Antibody Fv variants against a putative endonuclease from Pseudomonadota

Target sequence: MLGGWVYIMTNRPDGTLYIGVTSDLPRRIWEHREGVIDGFTKRYGLKRLVYVERYDDIATALQREKNLKHWSRAWKVALILKANPHWNDLYEQLM

Starting Fv: VH: EVQLVQSGAEVKKPGASVKVSCKASGYTFTDYSMHWVRQAPGQGLEWIGYIYPEDGVTTYRRKFQGRVTMTADTSTSTVYMELSSLRSEDTAVYYCARYVNEDEENYFDYWGQGTLVTVSS VL: DVQVTQSPSSLSASVGDRVTITCRSSESLSTELLKKLLSWYLHKPGKAPQLLIYEASKRASGVPDRFSGSGSGTDFTLTISSLQPEDFATYYCQQADMGLFTFGQGTKVEIK

This is the structural model for those sequences.
Amino acid sequence: MLGGWVYIMTNRPDGTLYIGVTSDLPRRIWEHREGVIDGFTKRYGLKRLVYVERYDDIATALQREKNLKHWSRAWKVALILKANPHWNDLYEQLM
Amino acid sequence: EVQLVQSGAEVKKPGASVKVSCKASGYTFTDYSMHWVRQAPGQGLEWIGYIYPEDGVTTYRRKFQGRVTMTADTSTSTVYMELSSLRSEDTAVYYCARYVNEDEENYFDYWGQGTLVTVSS
Amino acid sequence: DVQVTQSPSSLSASVGDRVTITCRSSESLSTELLKKLLSWYLHKPGKAPQLLIYEASKRASGVPDRFSGSGSGTDFTLTISSLQPEDFATYYCQQADMGLFTFGQGTKVEIK
């Protein structure tokens, strides 16, 4: 089933954050972890998936991703801590 | 000097719509979200929602979802808030306010002068 | 949605009195994180609200030393150490919550 996903990558608990959106979460996270996408996550080694939100509609996910990108770090950290207080890597749960 | 100048007072009937404007000057309009906050007679401040003028992204309090629309015109540095299906309890002073959203600074720093909207039969 | 409960709803005090207003967040975040999200405003009739305190305890530019803020757990306090005639106003705490914003119901401070 193809939905829209908003996700947050980091390198470590309370580390550098990257927000993304995709229609294929397992593939996109695999690509980040393998370093096959040139850009911010490869440059800073952001391989840990710490937050996900699923939407039925990719347009809704795109809107949410834009909202999150405007947020301060404090707000993004609060969002992560409420859902994932130990900053667990969620990638294995996608498999 | 940052200034937020709002449109003038409005008198409306129940069921109508109102559109209040907020013209910004003295800063880079697209760098900050613009919020709307209202105060009904004898009541406290109530946050309605915000818009980011850069890309038009909005967030509204659930209570107003479906009745409020916020838009921005970057060519005039003006934000608009339209509230539809007006009721008498929508009678209030409506403020626009600029919000600072940084790791160490999270607050409303500049406010418009307020716009009185009166909804009466 | 996060609720922010303010008390008292009103109070009367004399010039020179110490005034304390409290604000409680329903949010269960750490005190350190909540402090970054909490601010205090002063609102006088016929004027726009004015920022007093941000990050729970930091005074905004031009705000007199008699105003201070503090917090512990989910409880936050605004203190006016020596009330002045110009401090007659309604005071609001405000919390940001992940893209949503909540004001307390306000505390009206009346000068005797």
């Amino acid at each position: 089933m193809l939905g829209g996903w908003v996700y947050i990558m980091t390198n470590r608990p309370d580390g550098t954050l990257y927000i993304g959106v995709t229609s294929d979460l397992p593939r996109r996270i695999w690509e980040h972890r393998e370093g096959v996408i040139d850009g911010f996550t490869k440059r800073y080694g952001l391989k840990r998936l710490v937050y996900v939100e699923r939407y039925d509609d990719i347009a809704t996910a795109l809107q949410r991703e834009k909202n999150l990108k405007h947020w301060s770090r404090a707000w993004k950290v609060a969002l992560i801590l409420k859902a994932n207080p130990h900053w667990n890597d969620l990638y294995e749960q996608l498999m | 000097e940052v200034q937020l100048v709002q449109s003038g007072a409005e008198v409306k009937k129940p069921g109508a719509s109102v559109k209040v404007s907020c013209k910004a000057s003295g800063y880079t309009f697209t760098d900050y979200s613009m919020h709307w906050v209202r105060q009904a007679p004898g009541q406290g401040l109530e946050w309605i929602g915000y818009i980011y003028p850069e890309d038009g992204v909005t967030t509204y309090r659930r209570k107003f979802q479906g009745r409020v629309t916020m838009t921005a015109d970057t060519s005039t540095s003006t934000v608009y808030m339209e509230l539809s299906s007006l009721r008498s309890e929508d009678t209030a002073v409506y403020y626009c306010a600029r919000y600072v959203n940084e790791d160490e600074e999270n607050y409303f720093d500049y406010w418009g002068q307020g716009t009185l909207v009166t909804v009466s039969s | 949605d996060v609720q922010v409960t303010q008390s008292p709803s009103s109070l009367s005090a004399s010039v020179g009195d110490r005034v304390t207003i409290t604000c409680r967040s329903s949010e269960s975040l750490s005190t350190e994180l909540l402090k970054k999200l909490l601010s205090w405003y002063l609102h006088k009739p016929g004027k726009a609200p004015q920022l007093l305190i941000y990050e729970a305890s930091k005074r905004a530019s031009g705000v007199p030393d008699r105003f201070s803020g503090s917090g512990s757990g989910t409880d936050f306090t605004l203190t006016i150490s020596s009330l002045q005639p110009e401090d007659f106003a309604t005071y609001y705490c405000q919390q940001a919550d992940m893209g949503l914003f909540t004001f307390g119901q306000g505390t009206k401070v009346e000068i005797k």

The site on the endonuclease is two helical stretches joined by a short loop at W71 and S72. The starting heavy chain meets target K66, N67, H70, S72 and R73, the light chain covers target W71, A74, A78, L79 and K82, and both touch target W75. Residues are numbered sequentially along each chain, not by an antibody scheme.

None of these binders has been made or tested, so all structures and binding effects are predictions. Each trial is compared with the working design, the best so far, which begins as the starting Fv.

Q: What does light-chain A96R, in CDR-L3, do?

A: It is expected to hurt badly. The alanine rests against target W75, whereas the arginine variant has no reliably predicted bound arrangement. A long, charged side chain probably cannot fit where a methyl group meets the indole ring.

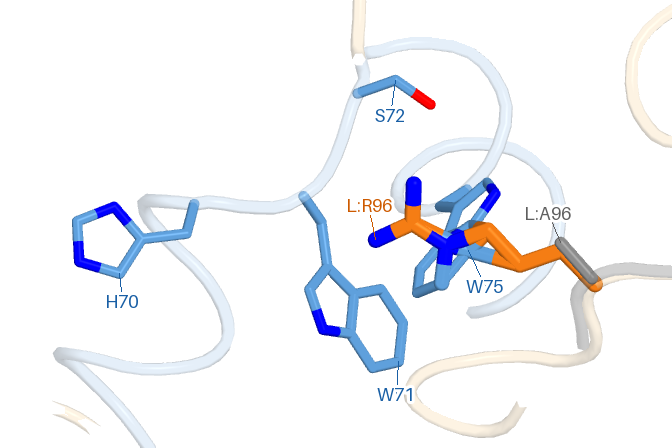
Light-chain A96R is shown with the old side chain gray, the new one orange, and target H70, W71, S72 and W75 blue. Each close-up shows one of several predicted models, with close polar atoms joined by dashes; the text follows the consensus of the predictions, so the two can differ.

Q: How does heavy-chain Y52N, in CDR-H2, fare?

A: It comes out behind in the prediction. Tyrosine lies against target H70, and with asparagine the complex cannot be modelled with confidence. A small polar amide may be a poor substitute for the ring's nonpolar surface.

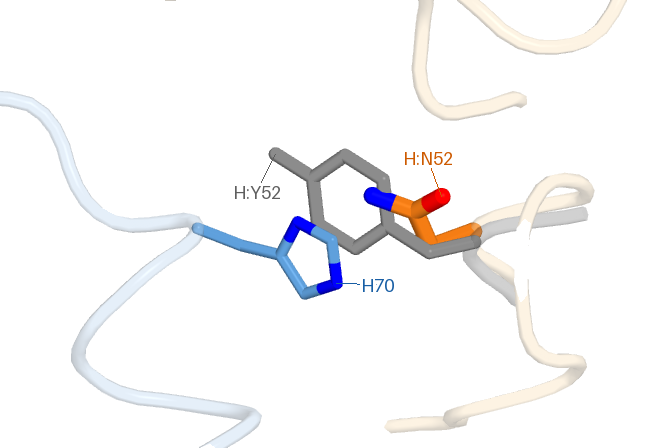
Heavy-chain Y52N is shown beside target H70.

Q: What about heavy-chain Y52V at the same position?

A: The prediction is about level, so the working design stays. Valine keeps the contact with target H70, and light-chain L33 picks up target V77. Together, the two substitutions suggest that heavy-chain position 52 needs nonpolar surface, though not necessarily a ring.

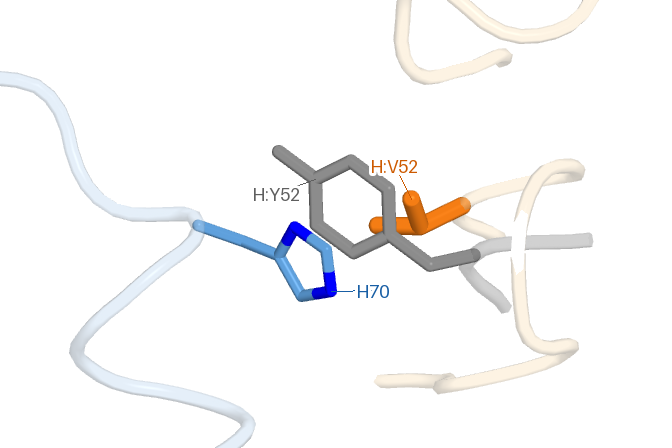
Heavy-chain Y52V appears with target H70.

Q: What follows from heavy-chain D55A, also in CDR-H2?

A: This mutation is expected to hurt. Aspartate forms a hydrogen bond with target H70, while the alanine variant's placement is uncertain. Alanine removes both the charge and the hydrogen-bonding group, so either loss could be responsible.

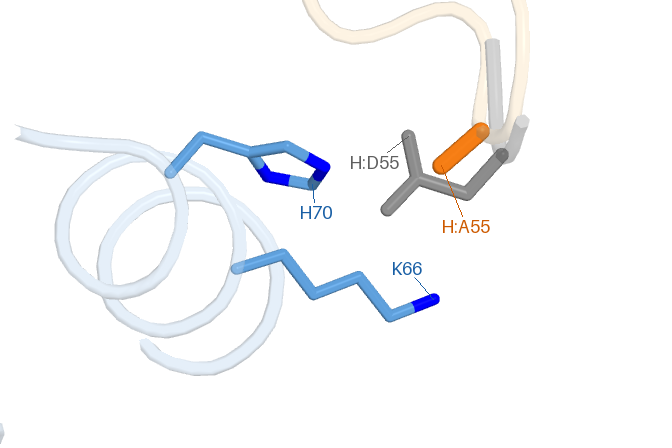
Heavy-chain D55A is drawn with target K66 and H70.

Q: Does heavy-chain Y50G, in the same loop, change anything?

A: It makes little predicted difference and is not kept. Tyrosine only grazes target N67 and W71, and glycine makes no lasting contact, so there may be little to lose. Heavy-chain D103 also lets go of target R73 without evident cost.

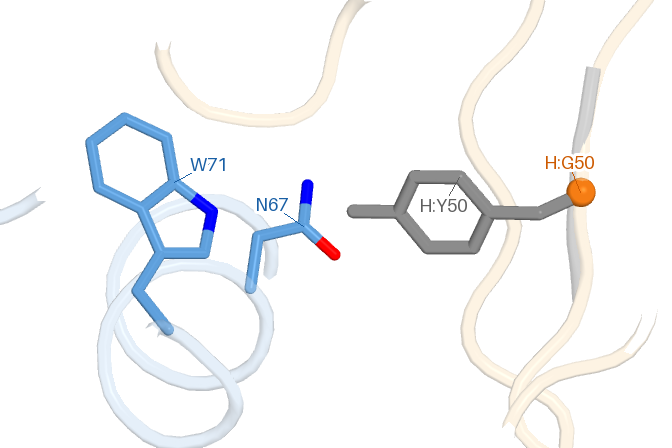
Heavy-chain Y50G is shown with target N67 and W71.

Q: How does heavy-chain D55N, which turns the acid into an amide, compare?

A: It falls behind in the prediction. The aspartate's hydrogen bond to target H70 gives way to an uncertain binding arrangement. Since asparagine is similar in size and can still form hydrogen bonds, the missing negative charge is a likely cause.

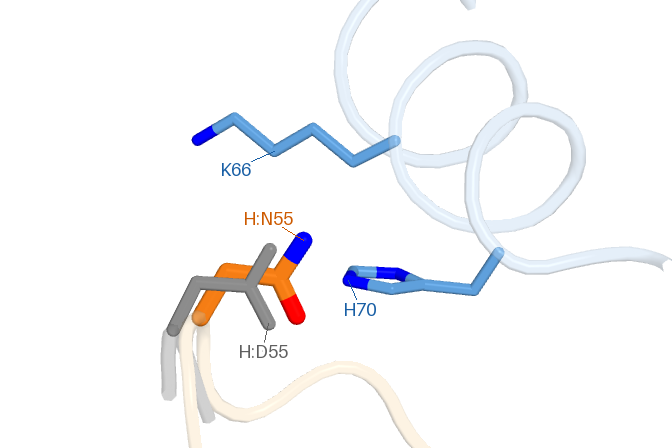
Heavy-chain D55N appears beside target K66 and H70.

Q: What happens with the neighbouring mutation, heavy-chain E54A?

A: It is expected to be neutral, and the working design stands. Glutamate just brushes target H70, and alanine has no consistent partner. Heavy-chain D103 loses its packing against target R73, but neither that contact nor this glutamate seems important.

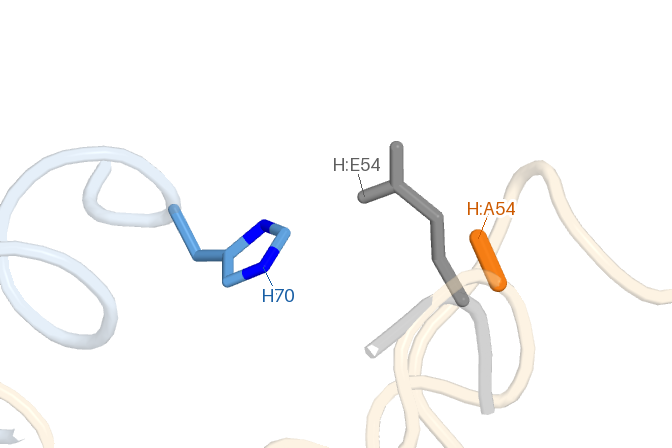
Heavy-chain E54A is drawn with target H70.

Q: What is the effect of light-chain G99E, in CDR-L3?

A: The prediction is roughly a tie, so glycine stays. Where glycine only skims target W71 and W75, glutamate leans on W71 and forms a salt bridge with target R64. Light-chain M98 gains contact with target W75, while heavy-chain D103 loses its hydrogen bond to the backbone of target R73. The cost of stripping water from the new charge may offset the gains.

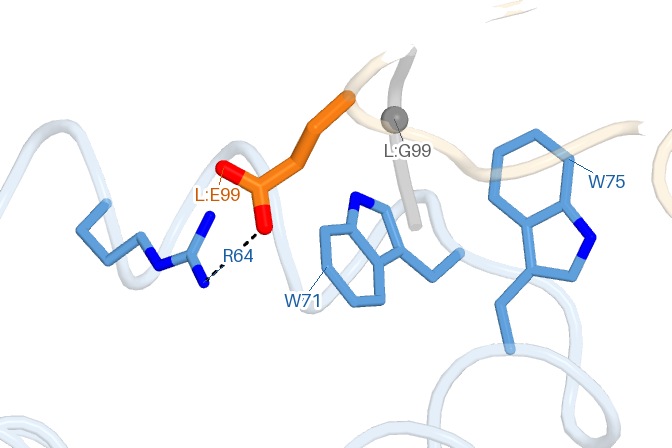
Light-chain G99E is shown with target R64, W71 and W75.

Q: Where does heavy-chain D55H land?

A: It comes out behind in the prediction. No dependable bound arrangement replaces the one in which aspartate bonds to target H70. Like alanine and asparagine, histidine lacks a negative charge, which may matter this close to target K66 and H70.

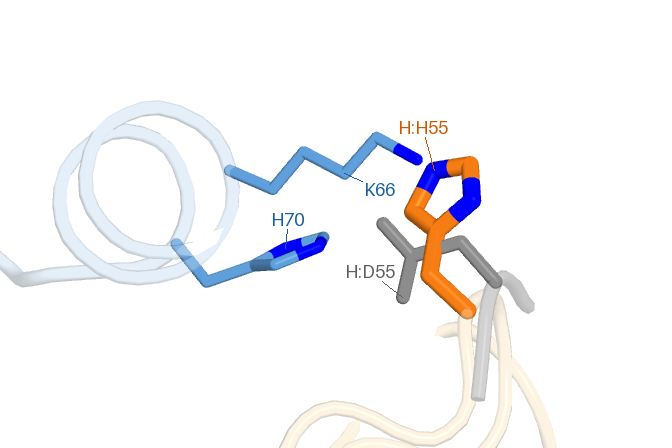
Heavy-chain D55H appears with target K66 and H70.

Q: What does light-chain D97L, in CDR-L3, do?

A: It is expected to help greatly, and it enters the working design. Aspartate has no stable contact with the target, whereas leucine settles against target A78. The backbone of light-chain A96 also gains a hydrogen bond to target W75. A nonpolar side chain probably suits this hydrophobic helix face better than a carboxylate, and may seat the loop more closely.

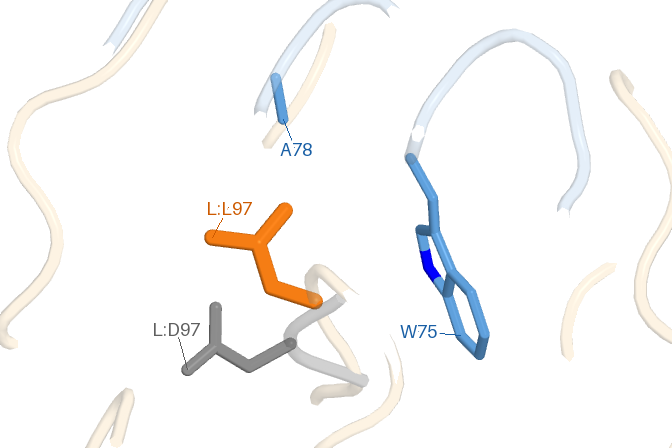
Light-chain D97L is drawn with target W75 and A78.

Q: How does heavy-chain N101L, in CDR-H3, fare?

A: It comes out about even in the prediction and is not adopted. Asparagine hydrogen-bonds to target S72 and touches S72 and W75. Leucine gives up the bond, keeps both packing contacts and adds target W71, so extra packing may compensate for the lost polar interaction.

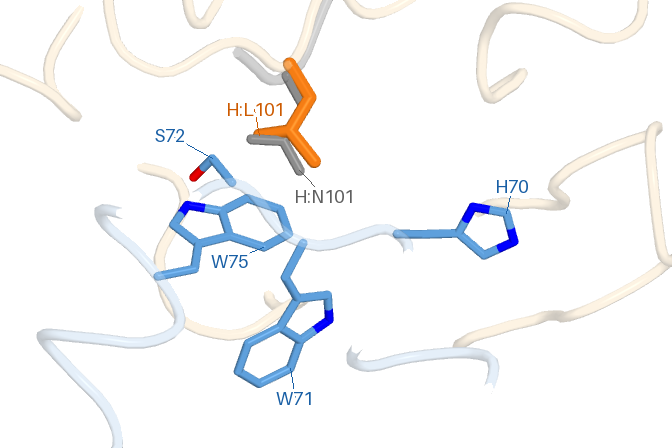
Heavy-chain N101L is shown with target H70, W71, S72 and W75.

Q: What follows from light-chain G99V?

A: It falls far behind in the prediction. Valine presses against target W71 and W75, which glycine hardly reaches. Heavy-chain N101 loses its packing against target W75 and bonds to the backbone of target H70, while heavy-chain N106 bonds to target S72. These contacts alone do not explain the drop. Glutamate is tolerated here, albeit without light-chain D97L, so valine's branching near the backbone may be the problem.

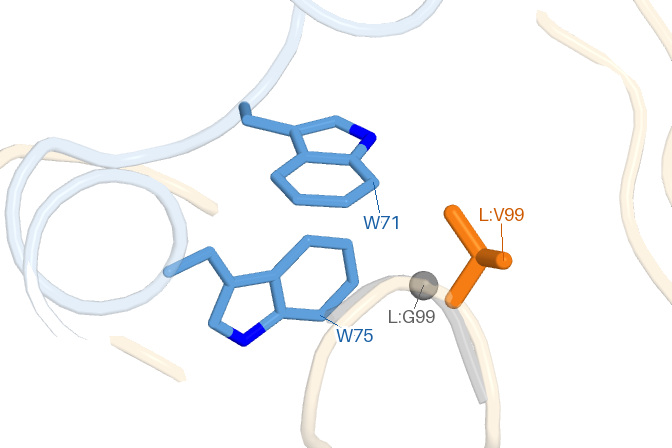
Light-chain G99V appears beside target W71 and W75.

Q: How does heavy-chain D55N behave now that light-chain D97L is present?

A: Again it is expected to hurt. This time asparagine keeps the hydrogen bond to target H70, and heavy-chain E54 adds another, but heavy-chain V57 loses touch with target K66. A setback with the bond intact strengthens the inference that charge matters here.

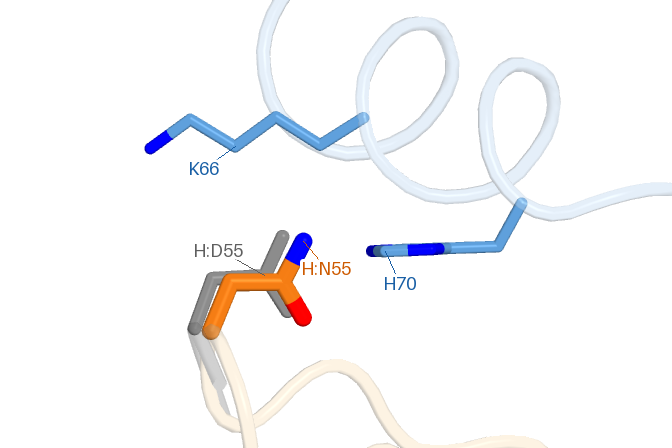
Heavy-chain D55N is drawn with target K66 and H70.

Q: And what about heavy-chain D55E?

A: It comes out ahead in the prediction and joins light-chain D97L in the working design. Glutamate retains the hydrogen bond to target H70 and adds packing against target K66 and H70. Heavy-chain Y50 and Y52 now lie against target N67, and Y50 hydrogen-bonds to target W71. The extra methylene plausibly improves reach while preserving the charge that alanine, asparagine and histidine lack.

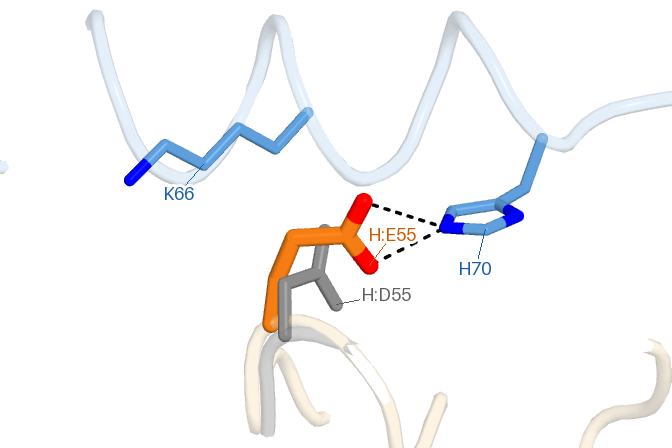
Heavy-chain D55E is shown beside target K66 and H70.

Q: What is the effect of light-chain F101L, in CDR-L3?

A: The mutation is expected to help and is carried forward. Both side chains touch target W75. The backbone of heavy-chain T58 gains a hydrogen bond to target N67, while heavy-chain Y52 leaves N67 and heavy-chain D103 loses its bond to the backbone of target R73. The smaller leucine may fit the tryptophan better, but the contacts give no clear reason.

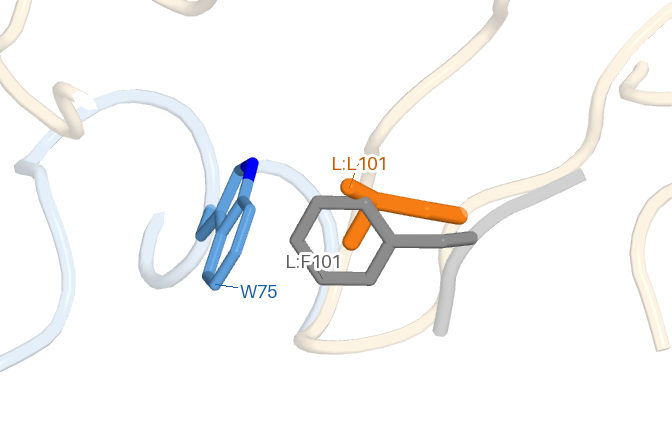
Light-chain F101L appears with target W75.

Q: Does light-chain L33I, in CDR-L1, change anything?

A: The prediction hardly moves, so leucine stays. Leucine covers target A74 and A78, whereas isoleucine touches target L81 instead. One hydrophobic contact appears to be traded for another of similar worth.

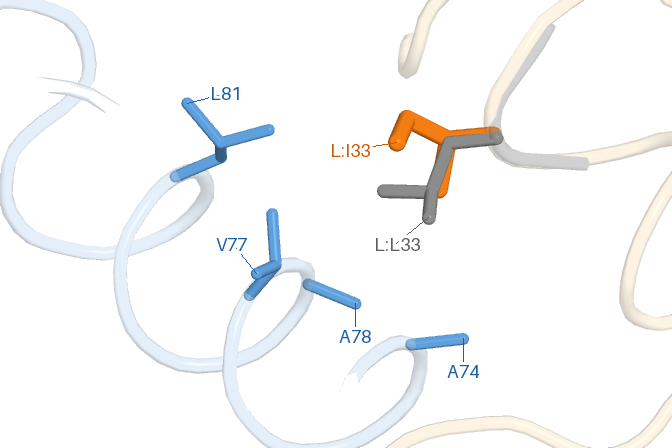
Light-chain L33I is drawn with target A74, V77, A78 and L81.

The best design overall combines heavy-chain D55E with light-chain D97L+F101L. It comes out far ahead of the start in the prediction, and its interface is modelled with confidence.

Final Fv: VH: EVQLVQSGAEVKKPGASVKVSCKASGYTFTDYSMHWVRQAPGQGLEWIGYIYPEEGVTTYRRKFQGRVTMTADTSTSTVYMELSSLRSEDTAVYYCARYVNEDEENYFDYWGQGTLVTVSS VL: DVQVTQSPSSLSASVGDRVTITCRSSESLSTELLKKLLSWYLHKPGKAPQLLIYEASKRASGVPDRFSGSGSGTDFTLTISSLQPEDFATYYCQQALMGLLTFGQGTKVEIK

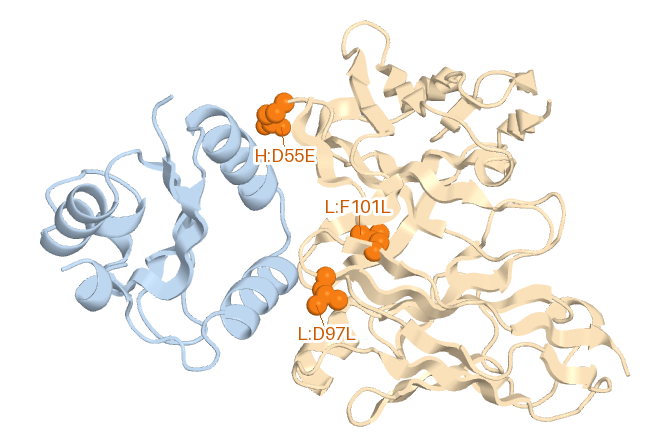
The whole final complex shows the target in pale blue, the binder in pale orange, and the side chains that differ from the start as orange spheres.

Against this target, the predictions favor a compact hydrophobic CDR-L3 around target W75 and A78. That means a small alanine at light-chain position 96, leucines at 97 and 101, and glycine left at 99. Light-chain L29, L33, L37 and M98 and heavy-chain Y99 complete the modelled patch, and light-chain E27 pairs with target K82, though of these only L33 is varied.

On the other side, the predictions favor an acid at heavy-chain position 55, preferably glutamate, facing target K66 and H70, along with tyrosine or valine at heavy-chain position 52. Heavy-chain Y50, T58 and T59 supply hydrogen bonds to target N67 in the final model, and heavy-chain position 101 accepts asparagine or leucine over target S72 and W75.

The choices predicted to weaken binding most are arginine at light-chain position 96, aspartate at 97 and valine at 99. Asparagine at heavy-chain position 52 and loss of the negative charge at 55 are also disfavored, and added contacts alone do not ensure a better prediction.